The target was the acyl-CoA thioesterase of [Clostridium] aminophilum.

Target sequence: MEEMTQLTDEQLGKIRENRNKDNTFAYEMGFQGVRLSAGHCRGELTVTEHLMNPIGSVHGGCLFTMADSTAGMAASSYGYKVTTMDADFHYLRAGIGVKKLISEAKVLKRGKRAIVVSVDVMDETERVLCTGTFTFMSLGEPYDAVKDVLKSMKK

Starting minibinder: GMTLADVDFGNEEDVNILRAELTSLLEQAGDKKGARSLDQMFEDGMSDDDDDPEAFKIFEDQTYLFIANLMEANPKFKKLIKENPFFAHLR

Co-folded model of the target and the binder:
């Protein structure tokens, strides 16, 4: 994918920092988007005991939240705030005894407002625990990282 | 003559004129990678999945961001933009 000329690394870095800070539900769970590039996001989460069910498997809601947060960040790589519109999500393996989660999200299709994203959630050995496809809608509100550029270009 | 400020991002003919102008400048700058990124941006922005005023505004903003960031990354493209009457309001 040759998308590197749309947003700069600095702009992407600021968007990643904003989303990590503002997505407090996922942040308190321990989620961090650790890399953001055009149409791609890597997330990480250290699993703590309270995120597990009584049999020692990572809670399905935690896995979904990680996937949604990672995919949403990938969708935000074009400069606009987004909201989840739809998701298909599949739990493929139980996360028994898992200590760390890794997620990889890739934009499959970008329209004017609708952005379709695939995401895998893996354990620390890179076994895929979950996979899904999310659709996000751009909200028409740009991130601060790009607002000044837009204002300057349209004066 | 039409300028970037005159482009109706909901009008396919206007958008195609803009696309042709930008493609020409990227070719003159010798920026093959930029030209491929431009094509992908227009394919994305000209999709039929949303045709409301907010969607066209997003497409317009994305186009301006693309131009701005490419001008910053490519001095020859920047010079060509500033010398081209189609982009006069970007001077």
């Amino acid at each position: 994918m040759e998308e590197m000329t749309q947003l700069t690394d600095e702009q992407l870095g600021k968007i990643r920092e904003n989303r990590n800070k503002d997505n407090t539900f996922a942040y308190e769970m321990g989620f961090q988007g650790v890399r953001l590039s055009a149409g791609h996001c890597r997330g990480e989460l250290t699993v703590t005991e309270h995120l597990m069910n009584p049999i020692g498997s990572v809670h399905g809601g935690c896995l979904f939240t990680m996937a949604d947060s990672t995919a949403g960040m990938a969708a935000s790589s074009y400069g606009y705030k987004v909201t989840t519109m739809d998701a298909d999500f599949h739990y493929l393996r139980a996360g028994i005894g898992v200590k760390k989660l890794i997620s990889e999200a890739k934009v499959l299709k970008r329209g004017k407002r609708a952005i379709v994203v695939s995401v895998d959630v893996m354990d620390e050995t890179e076994r895929v625990l979950c996979t899904g496809t999310f659709t996000f809608m751009s909200l028409g509100e740009p991130y601060d990282a790009v607002k000044d550029v837009l204002k300057s270009m349209k004066k | 003559g039409m300028t970037l400020a005159d482009v109706d991002f909901g009008n396919e003919e206007d958008v195609n004129i803009l696309r042709a102008e930008l493609t020409s400048l990227l070719e003159q700058a010798g920026d093959k990678k930029g030209a491929r990124s431009l094509d992908q941006m227009f394919e994305d922005g000209m999709s039929d999945d949303d045709d409301d005023p907010e969607a066209f505004k997003i497409f317009e903003d994305q186009t301006y961001l693309f131009i701005a960031n490419l001008m910053e990354a490519n001095p020859k493209f920047k010079k060509l933009i500033k010398e081209n009457p189609f982009f006069a309001h970007l001077r």

Every structure and binding effect described here was predicted by computation rather than measured.

The first mutant changed A to D at position 55 and L to F at position 90. The binder's A55 had rested against the target's K112 and R113, and its L90 against M153. Binding was expected to fall far below that of the reference, the starting design. The mutant could not be placed reliably on the target, so no contacts explained the loss.

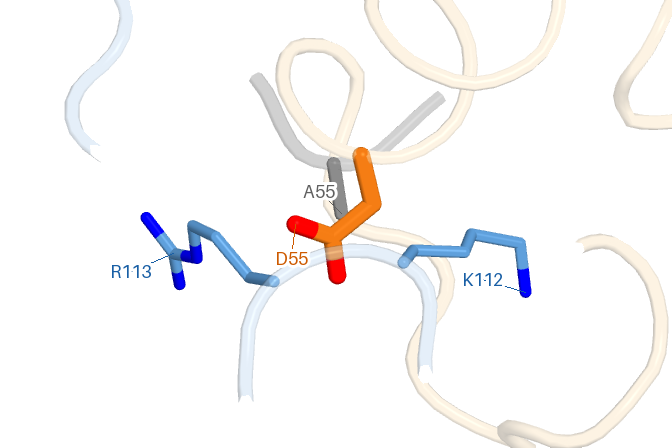
A to D at position 55 beside K112 and R113, with the old side chain in gray, the new one in orange and target residues in blue. Only one of the repeated predictions is pictured each time, with dashes for its possible hydrogen bonds; the text goes by what most predictions agree on, which may be fewer bonds.

Next came L to I at position 65 and A to K at position 68, both in the binder's third helix. L65 had touched the target's V146, V149 and L150, and A68 had touched M153. Introducing the pair lowered predicted affinity. I65 lost V149, while K68 reached V149 and M153, perhaps bringing a charge too close to this greasy patch.

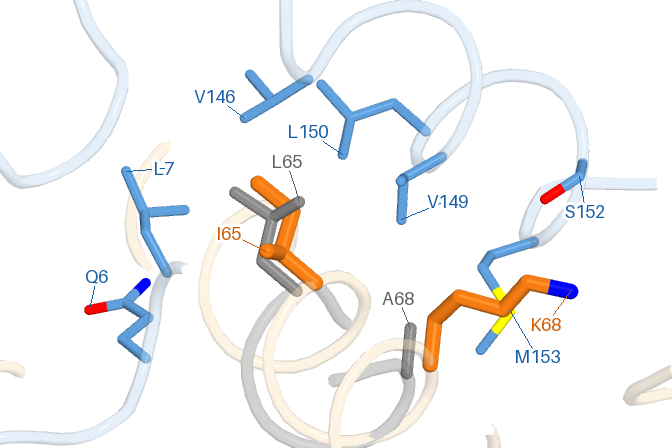
L to I at position 65 and A to K at position 68, near target residues V146, V149, L150 and M153.

Another mutant took G to S at position 45 and I to R at position 58. G45's backbone had hydrogen-bonded to the target's K112, and I58 had lain against Y80, R113 and G140. Modelled affinity weakened. R58 found hydrogen bonds to the target backbone at K112 and L139, but S45 only grazed K112, and the binder's F56 and F59 lost hold of it. The new bonds apparently did not repay the looser fit around that lysine.

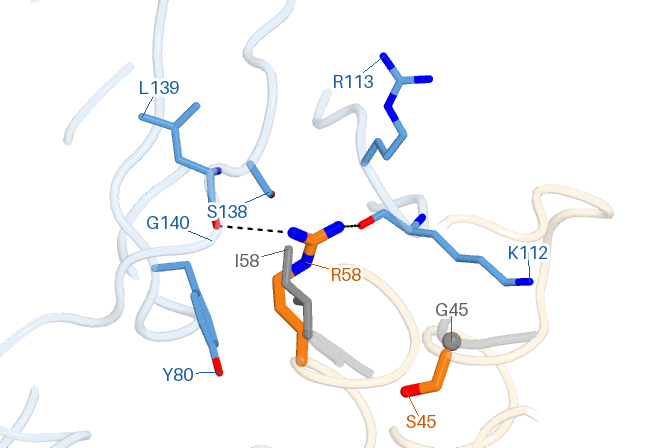
G to S at position 45 and I to R at position 58, with target residues Y80, K112, R113 and L139.

A to E at position 55 was paired with A to L at position 68, replacing the alanines that met the target's K112 and R113 and its M153, respectively. Binding was expected to drop sharply against the reference. No trustworthy complex emerged, leaving crowding by the larger side chains as only a guess.

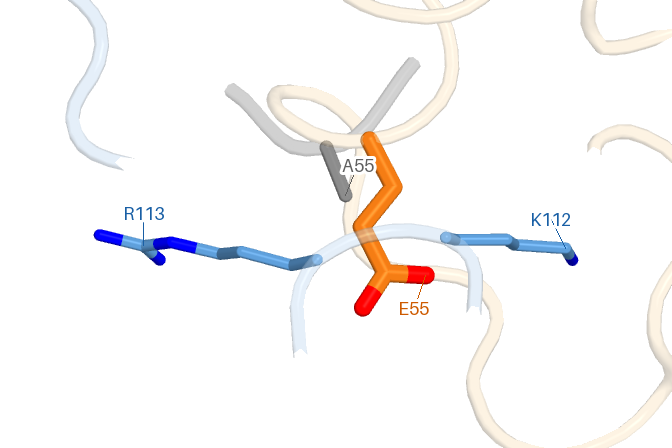
A to E at position 55, beside the target's K112 and R113.

Then came Q to H at position 40, which had no lasting target contact, and D to N at position 52, a loop residue salt-bridged to the target's R113. These substitutions kept predicted affinity about the same, and the reference stayed. H40 touched the target's E3, and N52 still lay against R113. The salt bridge seemed dispensable, unless new contacts made up for it.

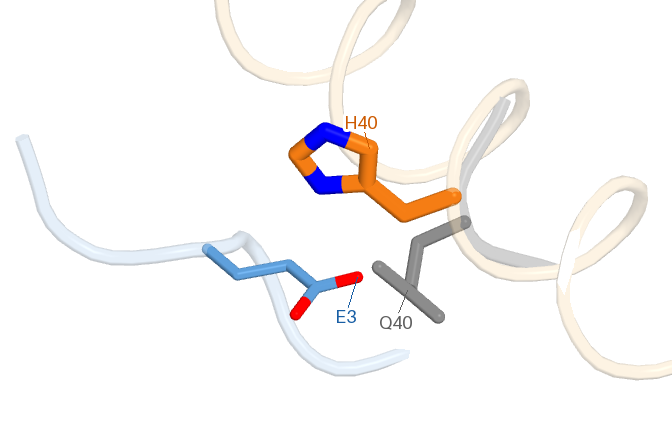
Q to H at position 40, near the target's E3.

Q to I at position 40 was combined with A to L at position 68. The binder's Q40 had been largely free of the target, while A68 had met M153. Computed affinity weakened. I40 found no steady partner. L68 touched V149 and M153, but the binder's L65 lost V149 and its I67 lost M153, suggesting that the leucine displaced its neighbours.

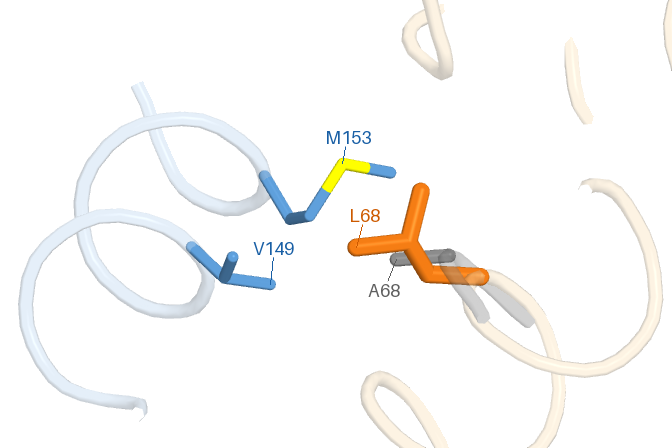
A to L at position 68, with the target's V149 and M153.

The next mutant changed L to Q at position 65 and F to V at position 66. L65 had covered the target's V146, V149 and L150, and F66 its T5 and Q6. Binding was expected to decrease relative to the reference. Q65 touched L7 and V146, and V66 kept only T5. A polar amide was probably a poor cover for the hydrophobic patch, though the smaller valine may also have cost something.

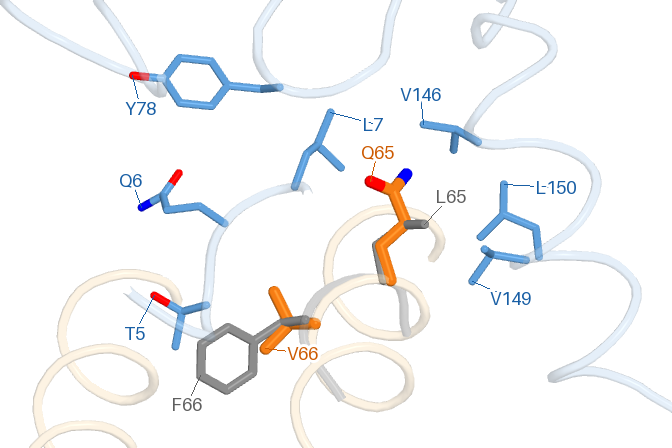
L to Q at position 65 and F to V at position 66, with target residues T5, Q6, L7, V146, V149 and L150.

A to L at position 55, next to the target's K112 and R113, came with F to A at position 66, which had leaned on T5 and Q6. Together they lowered predicted affinity. L55 kept both partners, but A66 scarcely reached T5, and the binder's F59 lost K112. Alanine may have left a gap at 66, or leucine may have unsettled the fit at 55.

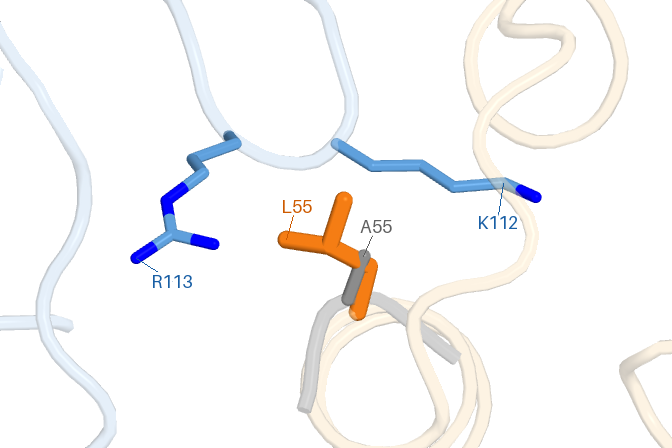
A to L at position 55, against the target's K112 and R113.

D to R at position 49 was tried with A to I at position 68. The loop residue D49 had only brushed the target's G111, K112 and A114, while A68 had touched M153. Modelled affinity weakened greatly, and no dependable binding arrangement was found. Positive charge near K112 and a branched side chain at 68 were both plausible but unconfirmed causes.

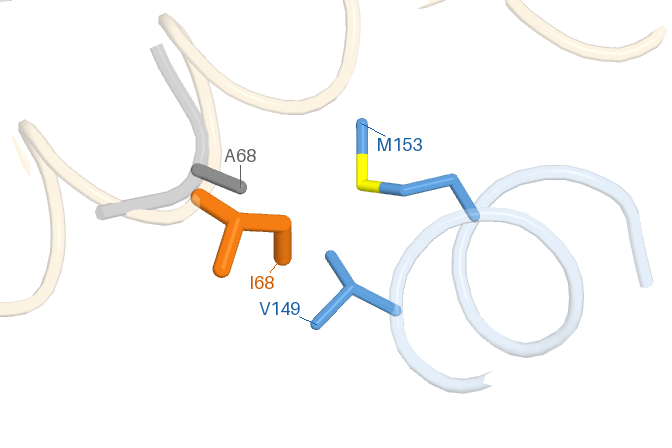
A to I at position 68, near the target's V149 and M153.

Two loop substitutions followed, D to G at position 48 and D to G at position 50. D48 had no stable partner, whereas D50 touched the target's R113 and hydrogen-bonded to K112 through its own backbone. Binding was expected to stay roughly level with the reference, which was retained. G48 remained unengaged and G50 kept the backbone bond, suggesting that the main chain mattered more here than the acids.

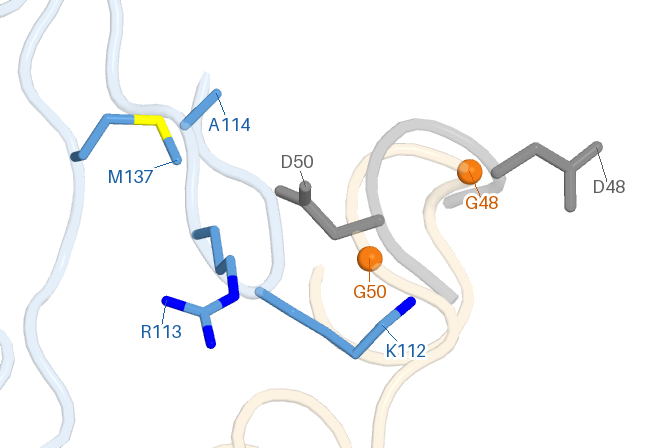
D to G at positions 48 and 50, near the target's K112 and R113.

Another mutant carried R to K at position 36 and D to H at position 61. R36 had grazed the target's E2. D61 had touched Y80 and L150, hydrogen-bonded to Y80 and formed a salt bridge with K154. Introducing these changes lowered computed affinity. K36 had no steady contact, and H61 kept everything but the salt bridge, making the missing charge pair the likelier cause.

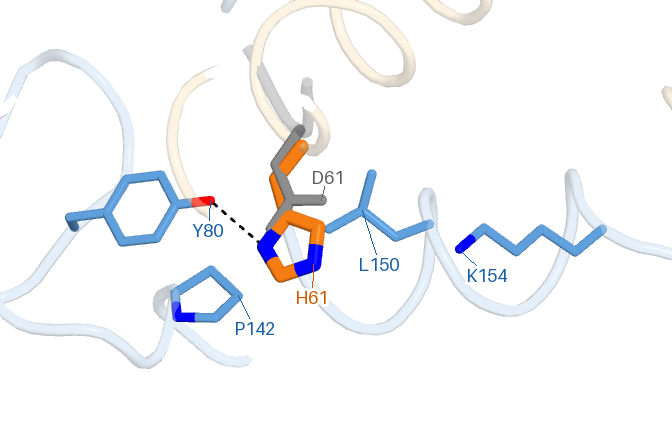
D to H at position 61, with the target's Y80, L150 and K154.

Q to N at position 62 was paired with F to L at position 66. Q62 had touched the target's Y78 and Y80 and hydrogen-bonded to R110 and the backbone of Y78, while F66 had lain on T5 and Q6. Predicted affinity improved, and this mutant became the reference. The shorter N62 switched to a hydrogen bond with the target's Q6, which L66 also touched. The smaller pair may have fitted better around Q6, though neither substitution was tested alone.

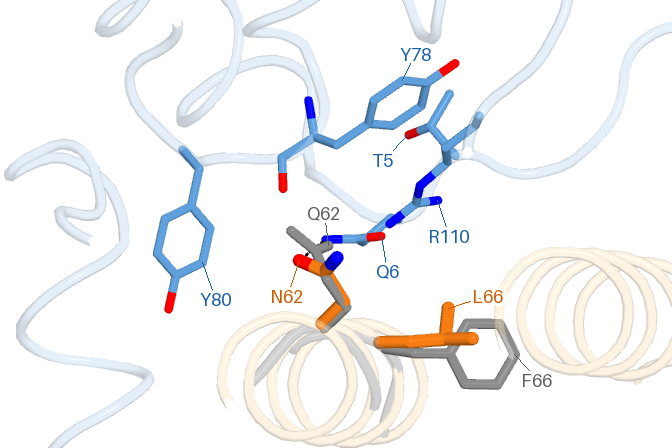
Q to N at position 62 and F to L at position 66, with target residues T5, Q6, Y78, Y80 and R110.

On that background came F to L at position 56, which had touched the target's K112, and A to K at position 68, which had touched M153. Binding was expected to fall well below the new reference. L56 kept K112 and K68 spanned V149 and M153, but the binder lost its hydrogen bonds from D50 to K112 and from N62 to Q6. A long side chain at 68 may have shifted the whole helix.

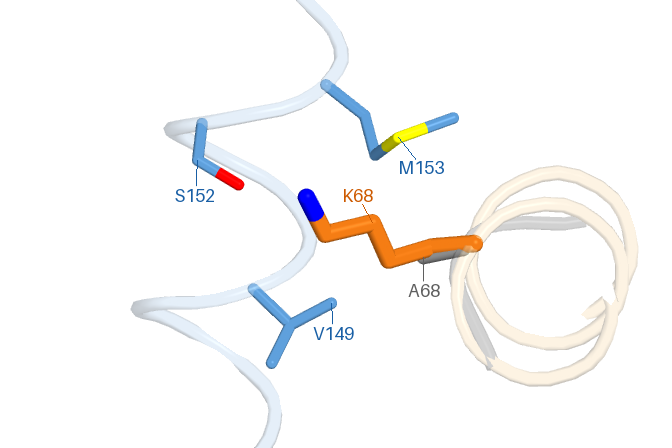
A to K at position 68, with the target's V149 and M153.

Next were A to Q at position 55, beside the target's K112 and R113, and Y to W at position 64, against M153 and K154. The pair greatly lowered modelled affinity. W64 kept both partners, but Q55 lost R113, and the binder's D50 lost its bonds to K112 and R113. Extra bulk at 55 may have disturbed the nearby loop, although tryptophan could have shared the blame.

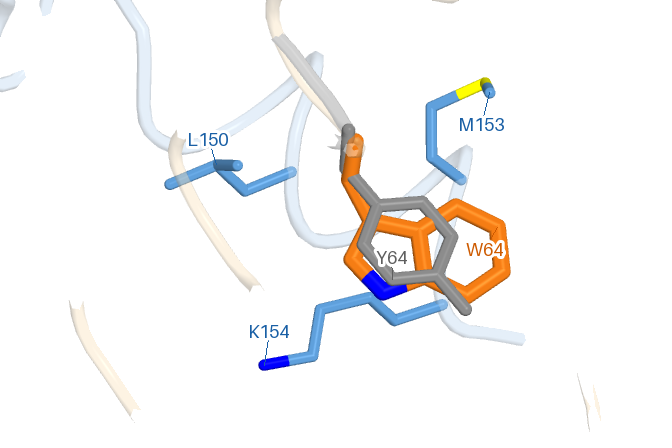
Y to W at position 64, against the target's M153 and K154.

F to Y at position 56 was combined with N to Q at position 62. F56 had touched the target's K112, and N62 had hydrogen-bonded to Q6. Predicted affinity weakened. Y56 still met K112, while Q62 left Q6 and returned to Y78, Y80 and R110. This hinted that a shorter side chain suited position 62, but the tyrosine and lost loop contacts with K112 and R113 clouded the comparison.

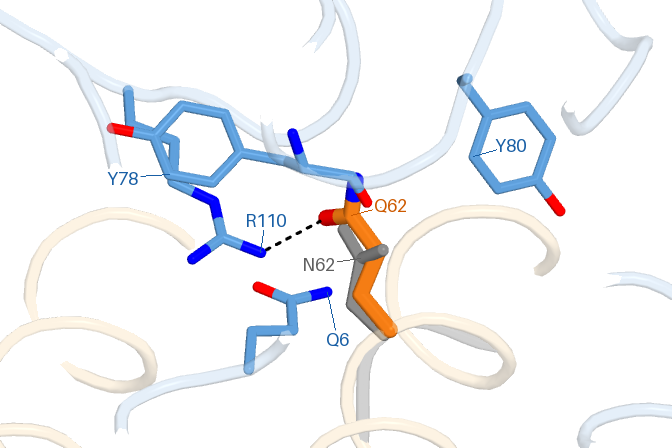
N to Q at position 62, with the target's Q6, Y78, Y80 and R110.

Then came N to D at position 62, the partner of the target's Q6, and L to I at position 65, which had covered V146, V149 and L150. Binding was expected to increase, and the mutant took over as the reference. D62 hydrogen-bonded to Q6 and Y80 and formed a salt bridge with R110, while I65 touched Q6, V146 and L150. A short acid plausibly suited this polar, positive site. Isoleucine at 65 had appeared earlier in a less favorable pair, so its own contribution remained unclear.

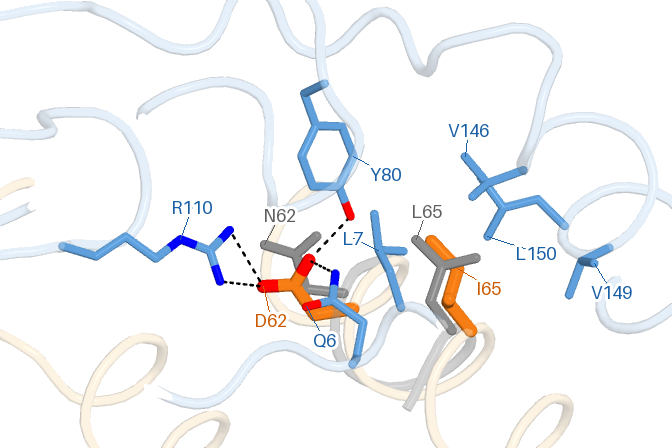
N to D at position 62 and L to I at position 65, with target residues Q6, Y80, R110, V146 and L150.

The following mutant changed A to P at position 68 and N to D at position 69. A68 had touched the target's M153, while N69 had touched T8 and hydrogen-bonded to Q11 and the backbone of Q6. Introducing both sharply lowered predicted affinity, and the model could not settle on a complex. Proline tends to break helices, and aspartate lacks asparagine's hydrogen-bond donor, so either could have been responsible.

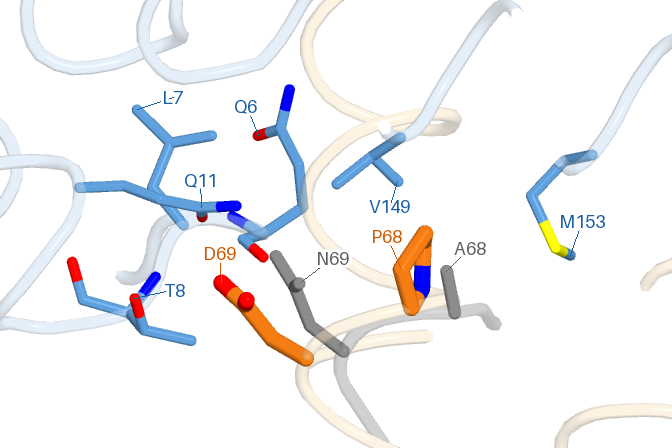
A to P at position 68 and N to D at position 69, laid onto the earlier design's pose near the target's Q6, T8, Q11 and M153.

D to T at position 44, in the second helix, was joined by D to S at position 52. D44 had formed a salt bridge with the target's R110, and D52 with R113. Computed affinity improved, making this mutant the reference. T44 lay along R110, G111 and K112, S52 hydrogen-bonded to R113, and the binder's Q40 gained hydrogen bonds to E3 and the backbone of M4. With the binder's D62 and D50 still pairing with those arginines, close fit may have been worth more than additional charge.

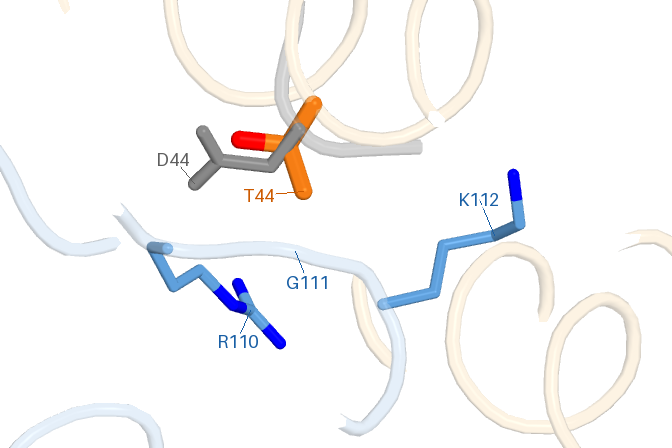
D to T at position 44, with the target's R110, G111 and K112.

That mutant was the best design overall, predicted to bind far better than the start and modelled with a confident interface. It carried T44, S52, D62, I65 and L66.

Final sequence: GMTLADVDFGNEEDVNILRAELTSLLEQAGDKKGARSLDQMFETGMSDDDDSPEAFKIFEDDTYILIANLMEANPKFKKLIKENPFFAHLR

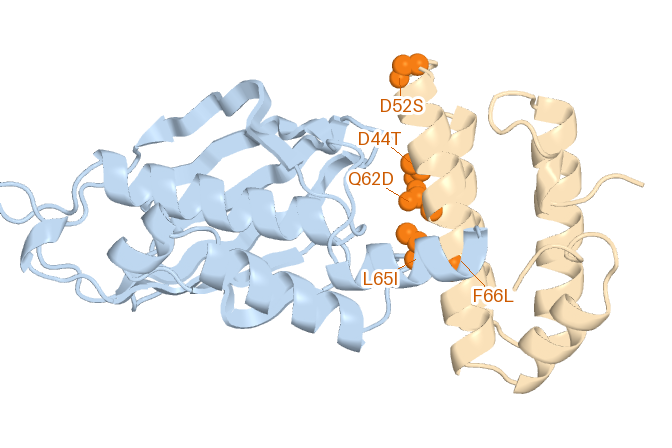
The final complex, with the target in pale blue, the binder in pale orange and the side chains that differ from the start as orange spheres.

Overall, the predictions favored a binder that wrapped the target's stretch from R110 to R113 with backbone hydrogen bonds from G45 and D50, small polar residues at 44 and 52, and nonpolar contacts from A55, F56 and I58. They favored well-placed acids over sheer negative charge: D61 facing the target's K154, and a short D62 linking Q6, Y80 and R110. Along the rest of the third helix, they favored hydrophobic cover from Y64, I65 and I67 over the target's V146, L150 and M153, with L66 and the amide of N69 holding the segment around Q6.

The main things to avoid were larger residues at binder positions 55 and 68, where every replacement of alanine came with weaker predicted binding, along with a polar residue at 65 or loss of the acid at 61. Because all substitutions were made in pairs, these preferences remained inferences.